Substitutions in a nanobody modelled against a DUF2255 family protein

The nanobody covered a surface made up of several loops, a short stretch of strand and neighbouring helices on a DUF2255 family protein from Actinomycetes. The target sequence may represent one domain of that protein.

Target: MKELAEQSEIVMWVRRAGGPWTGRPIWVVVTGGEAYVRAAFGARSAWYRVVRGGAQAAIQVGGEVFPARLEAVGDPELIDRVSGCYRAKYALSWPGPVESIVAPEIAVTTMRLRVETSSQAETASQVEIPELPA

Starting nanobody: QVQLVESGGGLVQPGGSLRLSCAASGFTLSDYLVSWVRQAPGEGFEWVSSINGYDSTFDGDSAKGRFTTSRDDAKNTLYLQMSNLQPEDTGVYYCATGDLDGAPSYPQSWGQGTQVTVSS

Here is the predicted structure of the unmutated complex.
């Protein structure tokens, strides 16, 4: 989606079954019409562990919240393209985080982000989205 | 509460060495990307180096070949071993980290800094 490509950060919401939603800003890149995210601090990141343990996800973009799915990416060529997209999109950020997010140990956490559309959101209406703090 | 406290700065002659320390509390250093940055008098911040939880280090141009970043997990402490110091390395050195569970776009937590002065 165009908004995902343009936004510097989006808010990623995750929860375990029966647990509370937790949200955090996250970097996102778009290439080939698909959106991708990484666990910038590695596989020990809280949101990543929750997602890998079987969790619900949602994203907040431009004040709207959408159900989302995350799928692991294993293709090395796609992972390399996603790394190039991080370097390009965040070129004006300070260099440490950019060098880290493209490092091999972080690149392997690449996940494809599938966002539900308005019509898909109606089908997925059973997904509970938290009230956001003021 | 996240807290970072730098120490180990001082006055050294050109060619000298110093080891800076950054003691962290309120979070586990090895879970995050943690960085050294410095600020020379009258200048902006310069990235020196970073270390992630996988012990990978990332060095800025000024650090390559002279500075080594490391972490002692038992003490929750970050180190910067500086060697062959030159007057251009004079400045206040800070350790810093970004959002602890979110985007790594810029530092959100800083220490008060430690002064390094290199002068003959």
């Amino acid at each position: 989606m165009k908004e995902l490509a343009e936004q510097s950060e989006i808010v990623m919401w995750v929860r375990r079954a029966g647990g509370p939603w937790t949200g955090r800003p996250i970097w996102v890149v778009v290439t080939g019409g698909e959106a991708y995210v990484r666990a910038a601090f590695g596989a020990r990141s809280a949101w990543y562990r929750v997602v890998r343990g079987g969790a619900q996800a949602a994203i907040q973009v431009g004040g709207e919240v959408f159900p989302a799915r995350l799928e692991a990416v294993g293709d090395p060529e796609l992972i390399d393209r996603v790394s190039g997209c991080y370097r390009a999109k965040y070129a004006l950020s300070w260099p440490g985080p950019v060098e880290s997010i493209v490092a091999p140990e972080i690149a392997v956490t690449t996940m494809r982000l599938r966002v539900e559309t308005s019509s898909q959101a109606e089908t997925a209406s059973q997904v509970e989205i938290p009230e956001l703090p003021a | 509460q996240v807290q970072l406290v730098e120490s180990g700065g001082g006055l050294v002659q050109p060619g000298g060495s110093l080891r800076l320390s950054c003691a962290a509390s309120g979070f586990t250093l090895s879970d995050y990307l943690v960085s050294w940055v410095r600020q020379a008098p009258g200048e902006g911040f310069e990235w020196v180096s970073s270390i992630n939880g996988y012990d990978s280090t990332f060095d800025g141009d000024s650090a390559k070949g002279r500075f080594t970043t490391s972490r002692d997990d038992a003490k929750n402490t970050l180190y910067l071993q500086m060697s062959n110091l030159q007057p251009e390395d004079t400045g206040v050195y800070y350790c810093a980290t970004g959002d602890l569970d979110g985007a790594p776009s810029y530092p959100q937590s800083w220490g008060q800094g430690t002064q390094v002065t290199v002068s003959s």

Residues are numbered sequentially along each chain, not by an antibody scheme. The covered surface included aromatic side chains (Trp27, Phe41, Trp94), charged ones (Glu9, Arg44, Glu105) and the helical segment around Pro97 and Ser100. Structures and effects alike were computed, not measured, with each effect judged from the modelled interface. Each candidate was built on, and compared with, the best design up to that point, called the template.

1. The first candidate carried S35I/P104Y/Y106E. Binder Pro104 in CDR3 had rested against target Trp27, Ala40 and Pro97, while Ser35 in CDR1 and Tyr106 in CDR3 only grazed target Trp94. Predicted binding was weaker, and the starting design remained the template. No reliable pose emerged. A tyrosine may have been too large for the space that held the compact proline, but the three substitutions could not be separated.

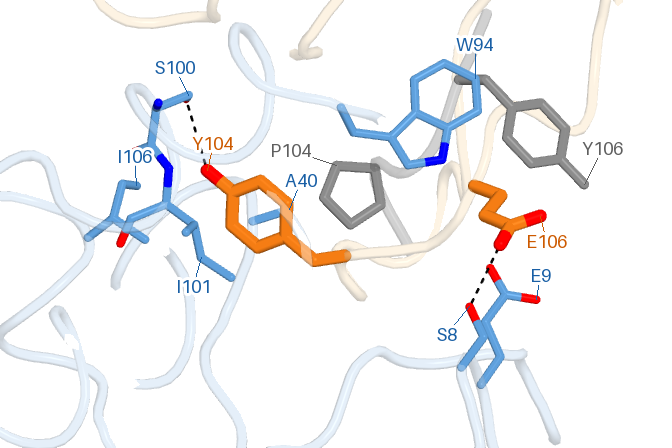
P104Y and Y106E near target Glu9, Ala40 and Trp94, with old side chains in gray, new ones in orange and target residues in blue. In every panel, a dashed line is a polar contact in that particular model; the text counts only contacts that most of the models share.

2. In S56N/A103T/P107L, binder Ser56 in CDR2 had hydrogen-bonded to target Glu105, and binder Pro107 had lain against target Trp94. Binder Ala103 had nestled among target Glu9, Pro25, Ile26 and Trp27, with a backbone hydrogen bond to Pro25. The set was predicted to impair binding severely and was dropped. The complex could not be modelled with confidence. A branched threonine could have crowded the close backbone pairing, although either of the other changes might have been responsible.

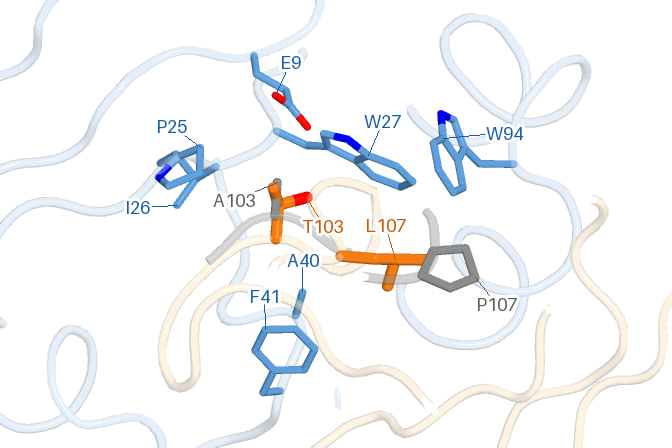
A103T and P107L with target Pro25, Ile26, Trp27 and Trp94.

3. Y106K replaced only the CDR3 tyrosine that grazed target Trp94. Predicted binding was essentially unchanged, so the template stayed. The lysine made just marginal contact with target Glu9, which suggested that this position lay at the edge of the interface and did not need an aromatic ring.

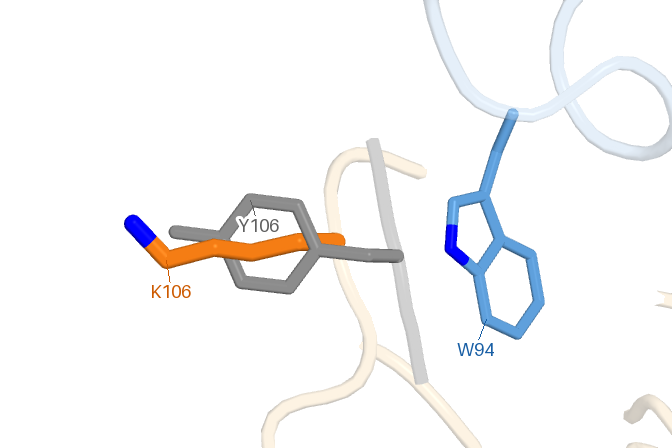
Y106K beside target Trp94.

4. F58V altered a CDR2 phenylalanine whose ring lay across target Glu99, Ser100 and Ala103. A large predicted loss followed, and the candidate was set aside. It had no dependable pose. Valine is also hydrophobic, but it was probably too short to cover the surface that the flat ring had spanned.

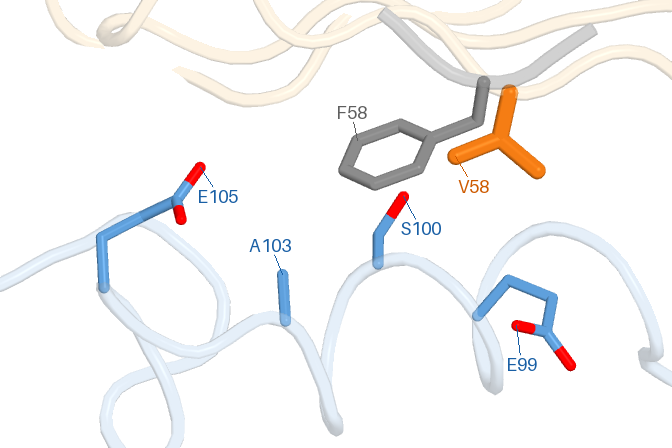
F58V with target Glu99, Ser100, Ala103 and Glu105.

5. N52D changed the CDR2 asparagine that hydrogen-bonded to target Glu105. Predicted binding was far weaker, and the asparagine was retained. The model gave no trustworthy placement for this candidate. Aspartate has nearly the same shape, so the likely cause was chemical: an amide able to donate a hydrogen bond had become a negative charge facing another carboxylate.

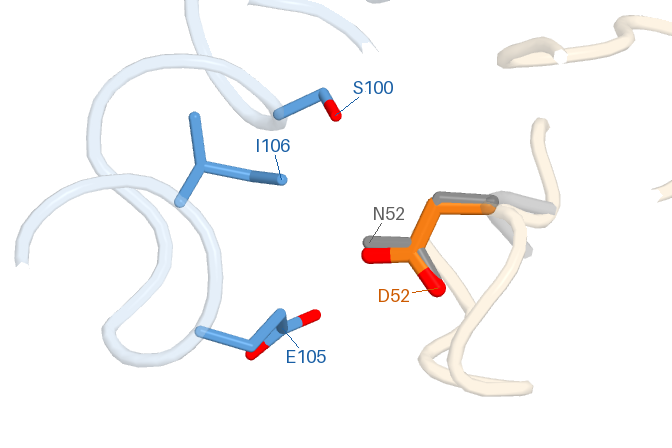
N52D, laid onto the template's pose, with target Ser100, Glu105 and Ile106.

6. The next candidate was L33F/Y54F/Y106T. Binder Leu33 in CDR1 had contacted target Phe41, Pro97 and Ser100. Binder Tyr54 in CDR2 had rested on target Gly42 and Glu105 and hydrogen-bonded to the Ala43 backbone, and binder Tyr106 had skimmed target Trp94. There was no appreciable change in predicted binding, and the template was kept. The pose shifted, however. Phe33 lost target Phe41, Phe54 kept only target Glu105, and binder Asn52 and Ser56 no longer bonded to that glutamate. Meanwhile Thr106 formed hydrogen bonds with target Glu9, and binder Asp101 paired with the backbone of target Ala46 and Trp47. Gains in CDR3 may have offset losses in CDR2.

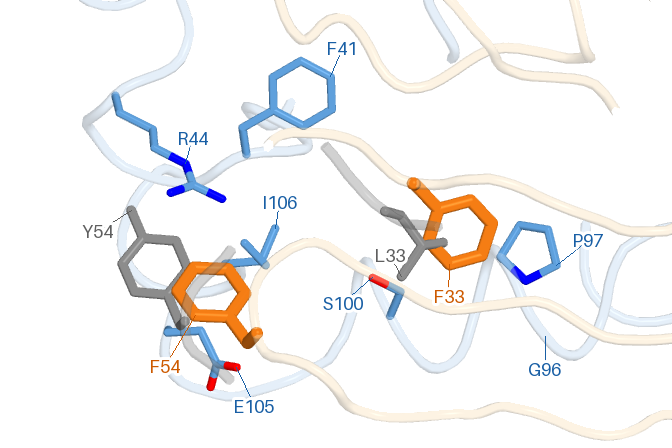
Y54F and L33F with target Phe41, Arg44, Pro97, Ser100 and Glu105.

7. L100N replaced a CDR3 leucine that had only brushed target Phe41. The substitution was predicted to improve binding, and this candidate became the template. Asn100 hydrogen-bonded to the backbone of target Pro25. Its neighbour Asp101 gained a backbone bond to target Ala40 and contacts with Phe41 and Ser45, while binder Leu33 lost target Pro97. Exchanging a little-used hydrophobic side chain for a small polar one may have helped the loop settle against the target's main chain.

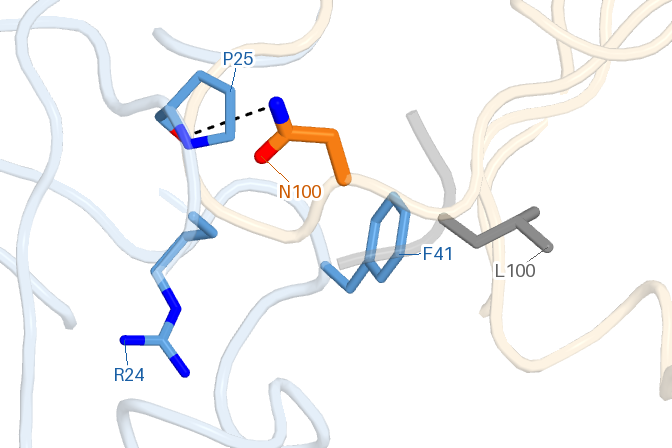
L100N with target Arg24, Pro25 and Phe41.

8. G53A added a methyl group to a CDR2 glycine whose backbone hydrogen-bonded to target Arg44. It was predicted to diminish binding and was not adopted. Ala53 kept only a faint contact with the arginine. The lost hydrogen bond, perhaps a result of the stiffer backbone, was a plausible cost in this template.

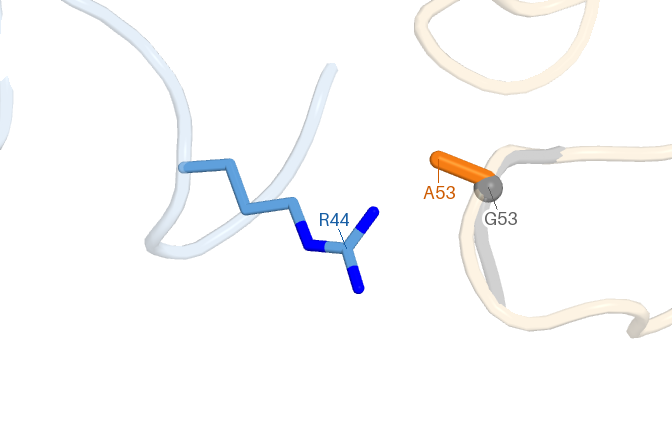
G53A beside target Arg44.

9. D99R reversed the charge of a CDR3 residue that was in slight contact with target Phe41. Predicted binding stayed about level, and the template did not change. The arginine was just as peripheral as the aspartate, and neither appeared to have a charged partner on the target.

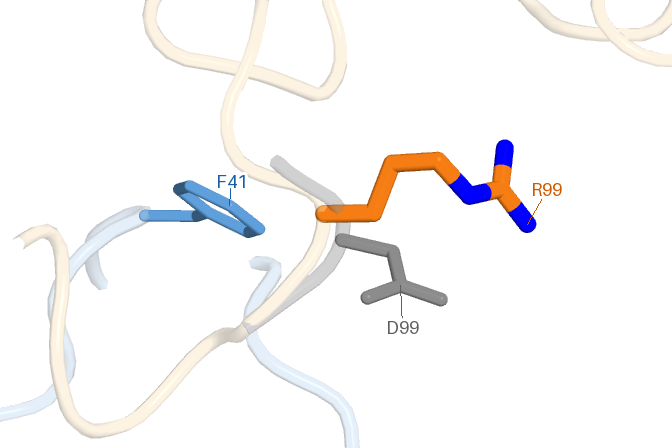
D99R beside target Phe41.

10. G53A/G98W/Y106K combined three substitutions. Binder Gly53 had bonded through its backbone to target Arg44, Gly98 in CDR3 had scarcely reached target Phe41, and Tyr106 lay against target Trp94 in this template. Predicted binding was stronger, and all three were carried forward. Trp98 fitted against target Phe41, Trp94 and Pro97, whereas Ala53 had no steady contact and Lys106 only grazed Trp94. Binder Leu33 regained target Pro97, binder Asn52 bonded to target Ser100, and binder Tyr54 reached target Ile106. Some contacts disappeared, including the backbone bond from binder Asp101 to target Ala40. G53A alone had been unfavorable and Y106K neutral on an earlier template, so an indole filling a hydrophobic space was the likeliest explanation, though G98W was never tested alone.

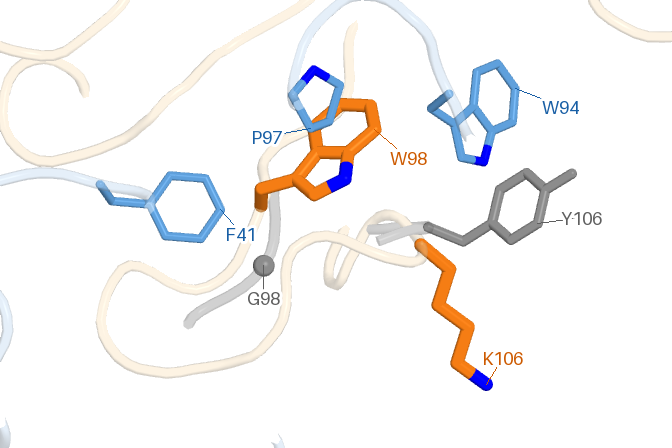
G98W and Y106K with target Phe41, Trp94 and Pro97.

11. S56T/N100E/P107A affected binder Ser56, which bonded to target Glu105, binder Asn100, which by now rested on target Phe41, and binder Pro107, which lay against target Trp94. The result was a large predicted loss, and the template was left as it was. No credible pose was obtained. As in candidate 2, both Ser56 and Pro107 had been replaced, hinting that at least one mattered, but the added negative charge at position 100 could also have contributed.

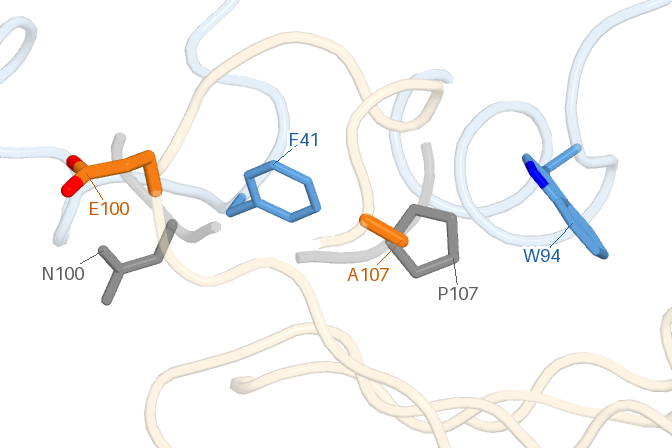
N100E and P107A, laid onto the template's pose, with target Phe41 and Trp94.

12. F58L returned to the binder ring that covered target Glu99, Ser100 and Ala103. This substitution was predicted to impair binding sharply, and phenylalanine was kept. Leu58 reached only Ser100. Binder Asn52 lost its bond to that serine and binder Leu33 slipped off target Pro97, with new contacts elsewhere apparently failing to compensate. Taken with F58V, this suggested that the site needed the breadth of a ring and that hydrophobicity alone was insufficient.

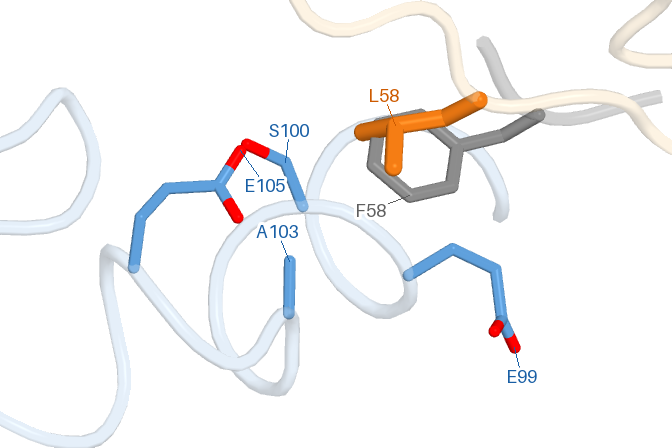
F58L with target Glu99, Ser100, Ala103 and Glu105.

13. D99R was applied again, now next to binder Trp98, with the aspartate still only skimming target Phe41. This time it was predicted to boost binding, and the candidate became the template. Arg99 itself remained marginal. Binder Tyr32 regained target Phe41, framework Trp47 contacted target Trp94, and binder Asp101 recovered its backbone bond to target Ala40 while giving up its salt bridge to target Arg24. The arginine's own contacts did not explain the gain. Given the neutral result in candidate 9, the effect was probably indirect and dependent on the surrounding substitutions.

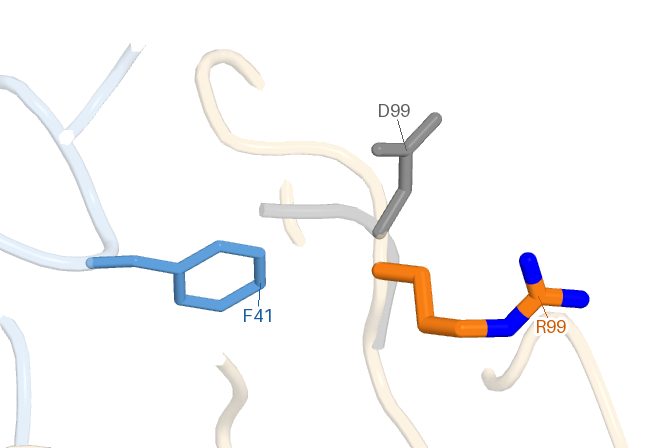
D99R next to target Phe41.

14. In Y54F/R99I/D101H, binder Tyr54 had contacted target Gly42, Glu105 and Ile106 and bonded to the Ala43 backbone, and binder Arg99 had brushed target Phe41. Binder Asp101 had lain against target Phe41, Ser45 and Trp47, with hydrogen bonds to Ala40, Ser45, Ala46 and Trp47. Predicted binding was much weaker, and none of the changes was kept. Phe54 held its packing but lacked the hydrogen bond, and Ile99 stayed peripheral. His101 merely rested on target Trp27 and Ala40, and binder Gly102 lost its backbone bond to Trp27. The loss of the aspartate's network was the most likely cause, although it was not isolated.

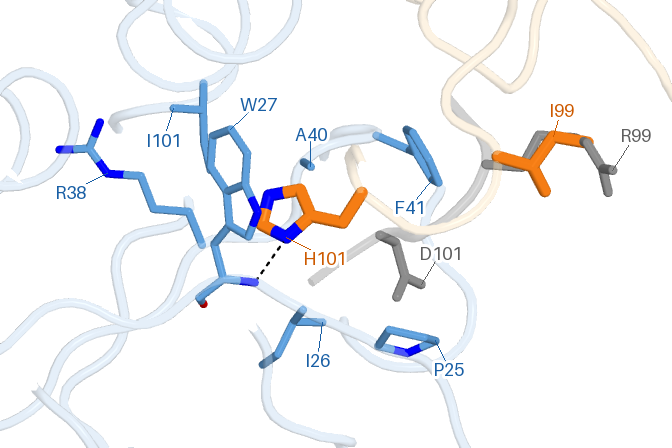
D101H and R99I, with the template laid onto the new pose, near target Trp27, Arg38, Ala40 and Phe41.

15. Y54F/S56A/D101Y removed the hydroxyls of binder Tyr54 and Ser56, whose bonding partners were target Ala43 and Glu105 respectively. It also replaced binder Asp101, which bonded to target Ala40 and the Ser45 to Trp47 segment. The combination was predicted to diminish binding greatly and was discarded. The model found no convincing pose. As with histidine, a bulky ring at position 101 probably could not stand in for a small carboxylate, and the missing hydroxyls may have added to the loss.

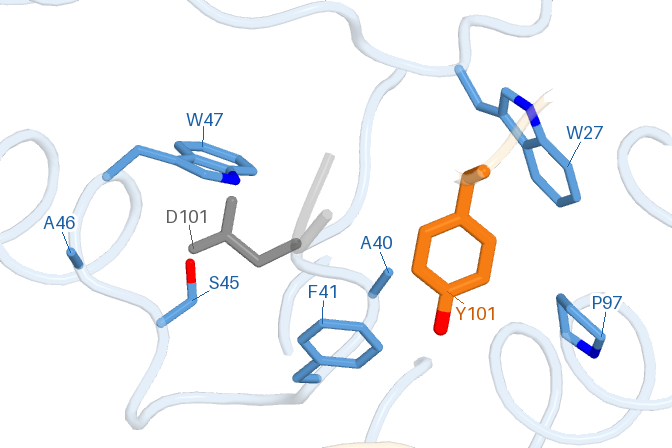
D101Y, laid onto the template's pose, with target Ala40, Phe41, Ser45, Ala46 and Trp47.

The best design overall was candidate 13, which carried G53A/G98W/D99R/L100N/Y106K relative to the start. Its predicted binding was far stronger than that of the starting nanobody, and its interface was modelled with confidence.

Final nanobody: QVQLVESGGGLVQPGGSLRLSCAASGFTLSDYLVSWVRQAPGEGFEWVSSINAYDSTFDGDSAKGRFTTSRDDAKNTLYLQMSNLQPEDTGVYYCATWRNDGAPSKPQSWGQGTQVTVSS

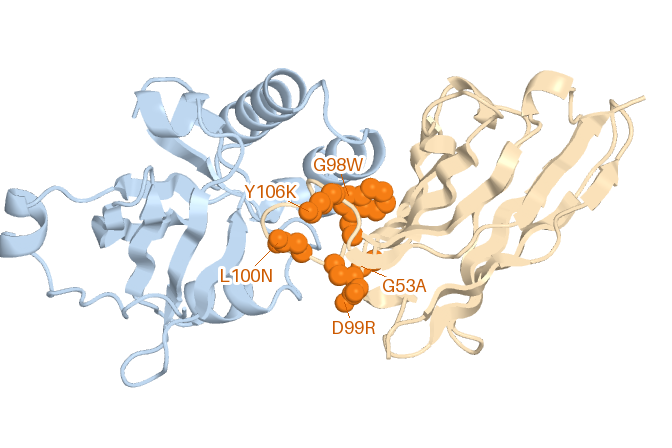
The final complex, with the target in pale blue, the binder in pale orange and side chains that differ from the start as orange spheres.

The predictions favored a binder that filled the hydrophobic patch formed by target Phe41, Trp94 and Pro97. Binder Trp98 did so alongside Leu33, with Pro107 and framework Val37, Phe45, Trp47 and Trp110 gathered around target Trp94. In CDR2, they favored an aromatic ring at position 58 and a neutral hydrogen-bond donor at position 52 facing target Glu105, accompanied by the hydroxyls of Tyr54 and Ser56. In CDR3, they favored Asn100 over leucine, a small hydrogen-bond acceptor at position 101, and compact residues at positions 102 to 104 close to target Pro25 and Trp27. Binder positions 99 and 106 were peripheral and accepted positive charge.

The changes most clearly disfavored were a smaller aliphatic side chain at binder position 58 and a negative charge at position 52. Rings at position 101, larger residues at 103 or 104, and replacement of Ser56 or Pro107 also accompanied predicted losses, but only in combination with other substitutions.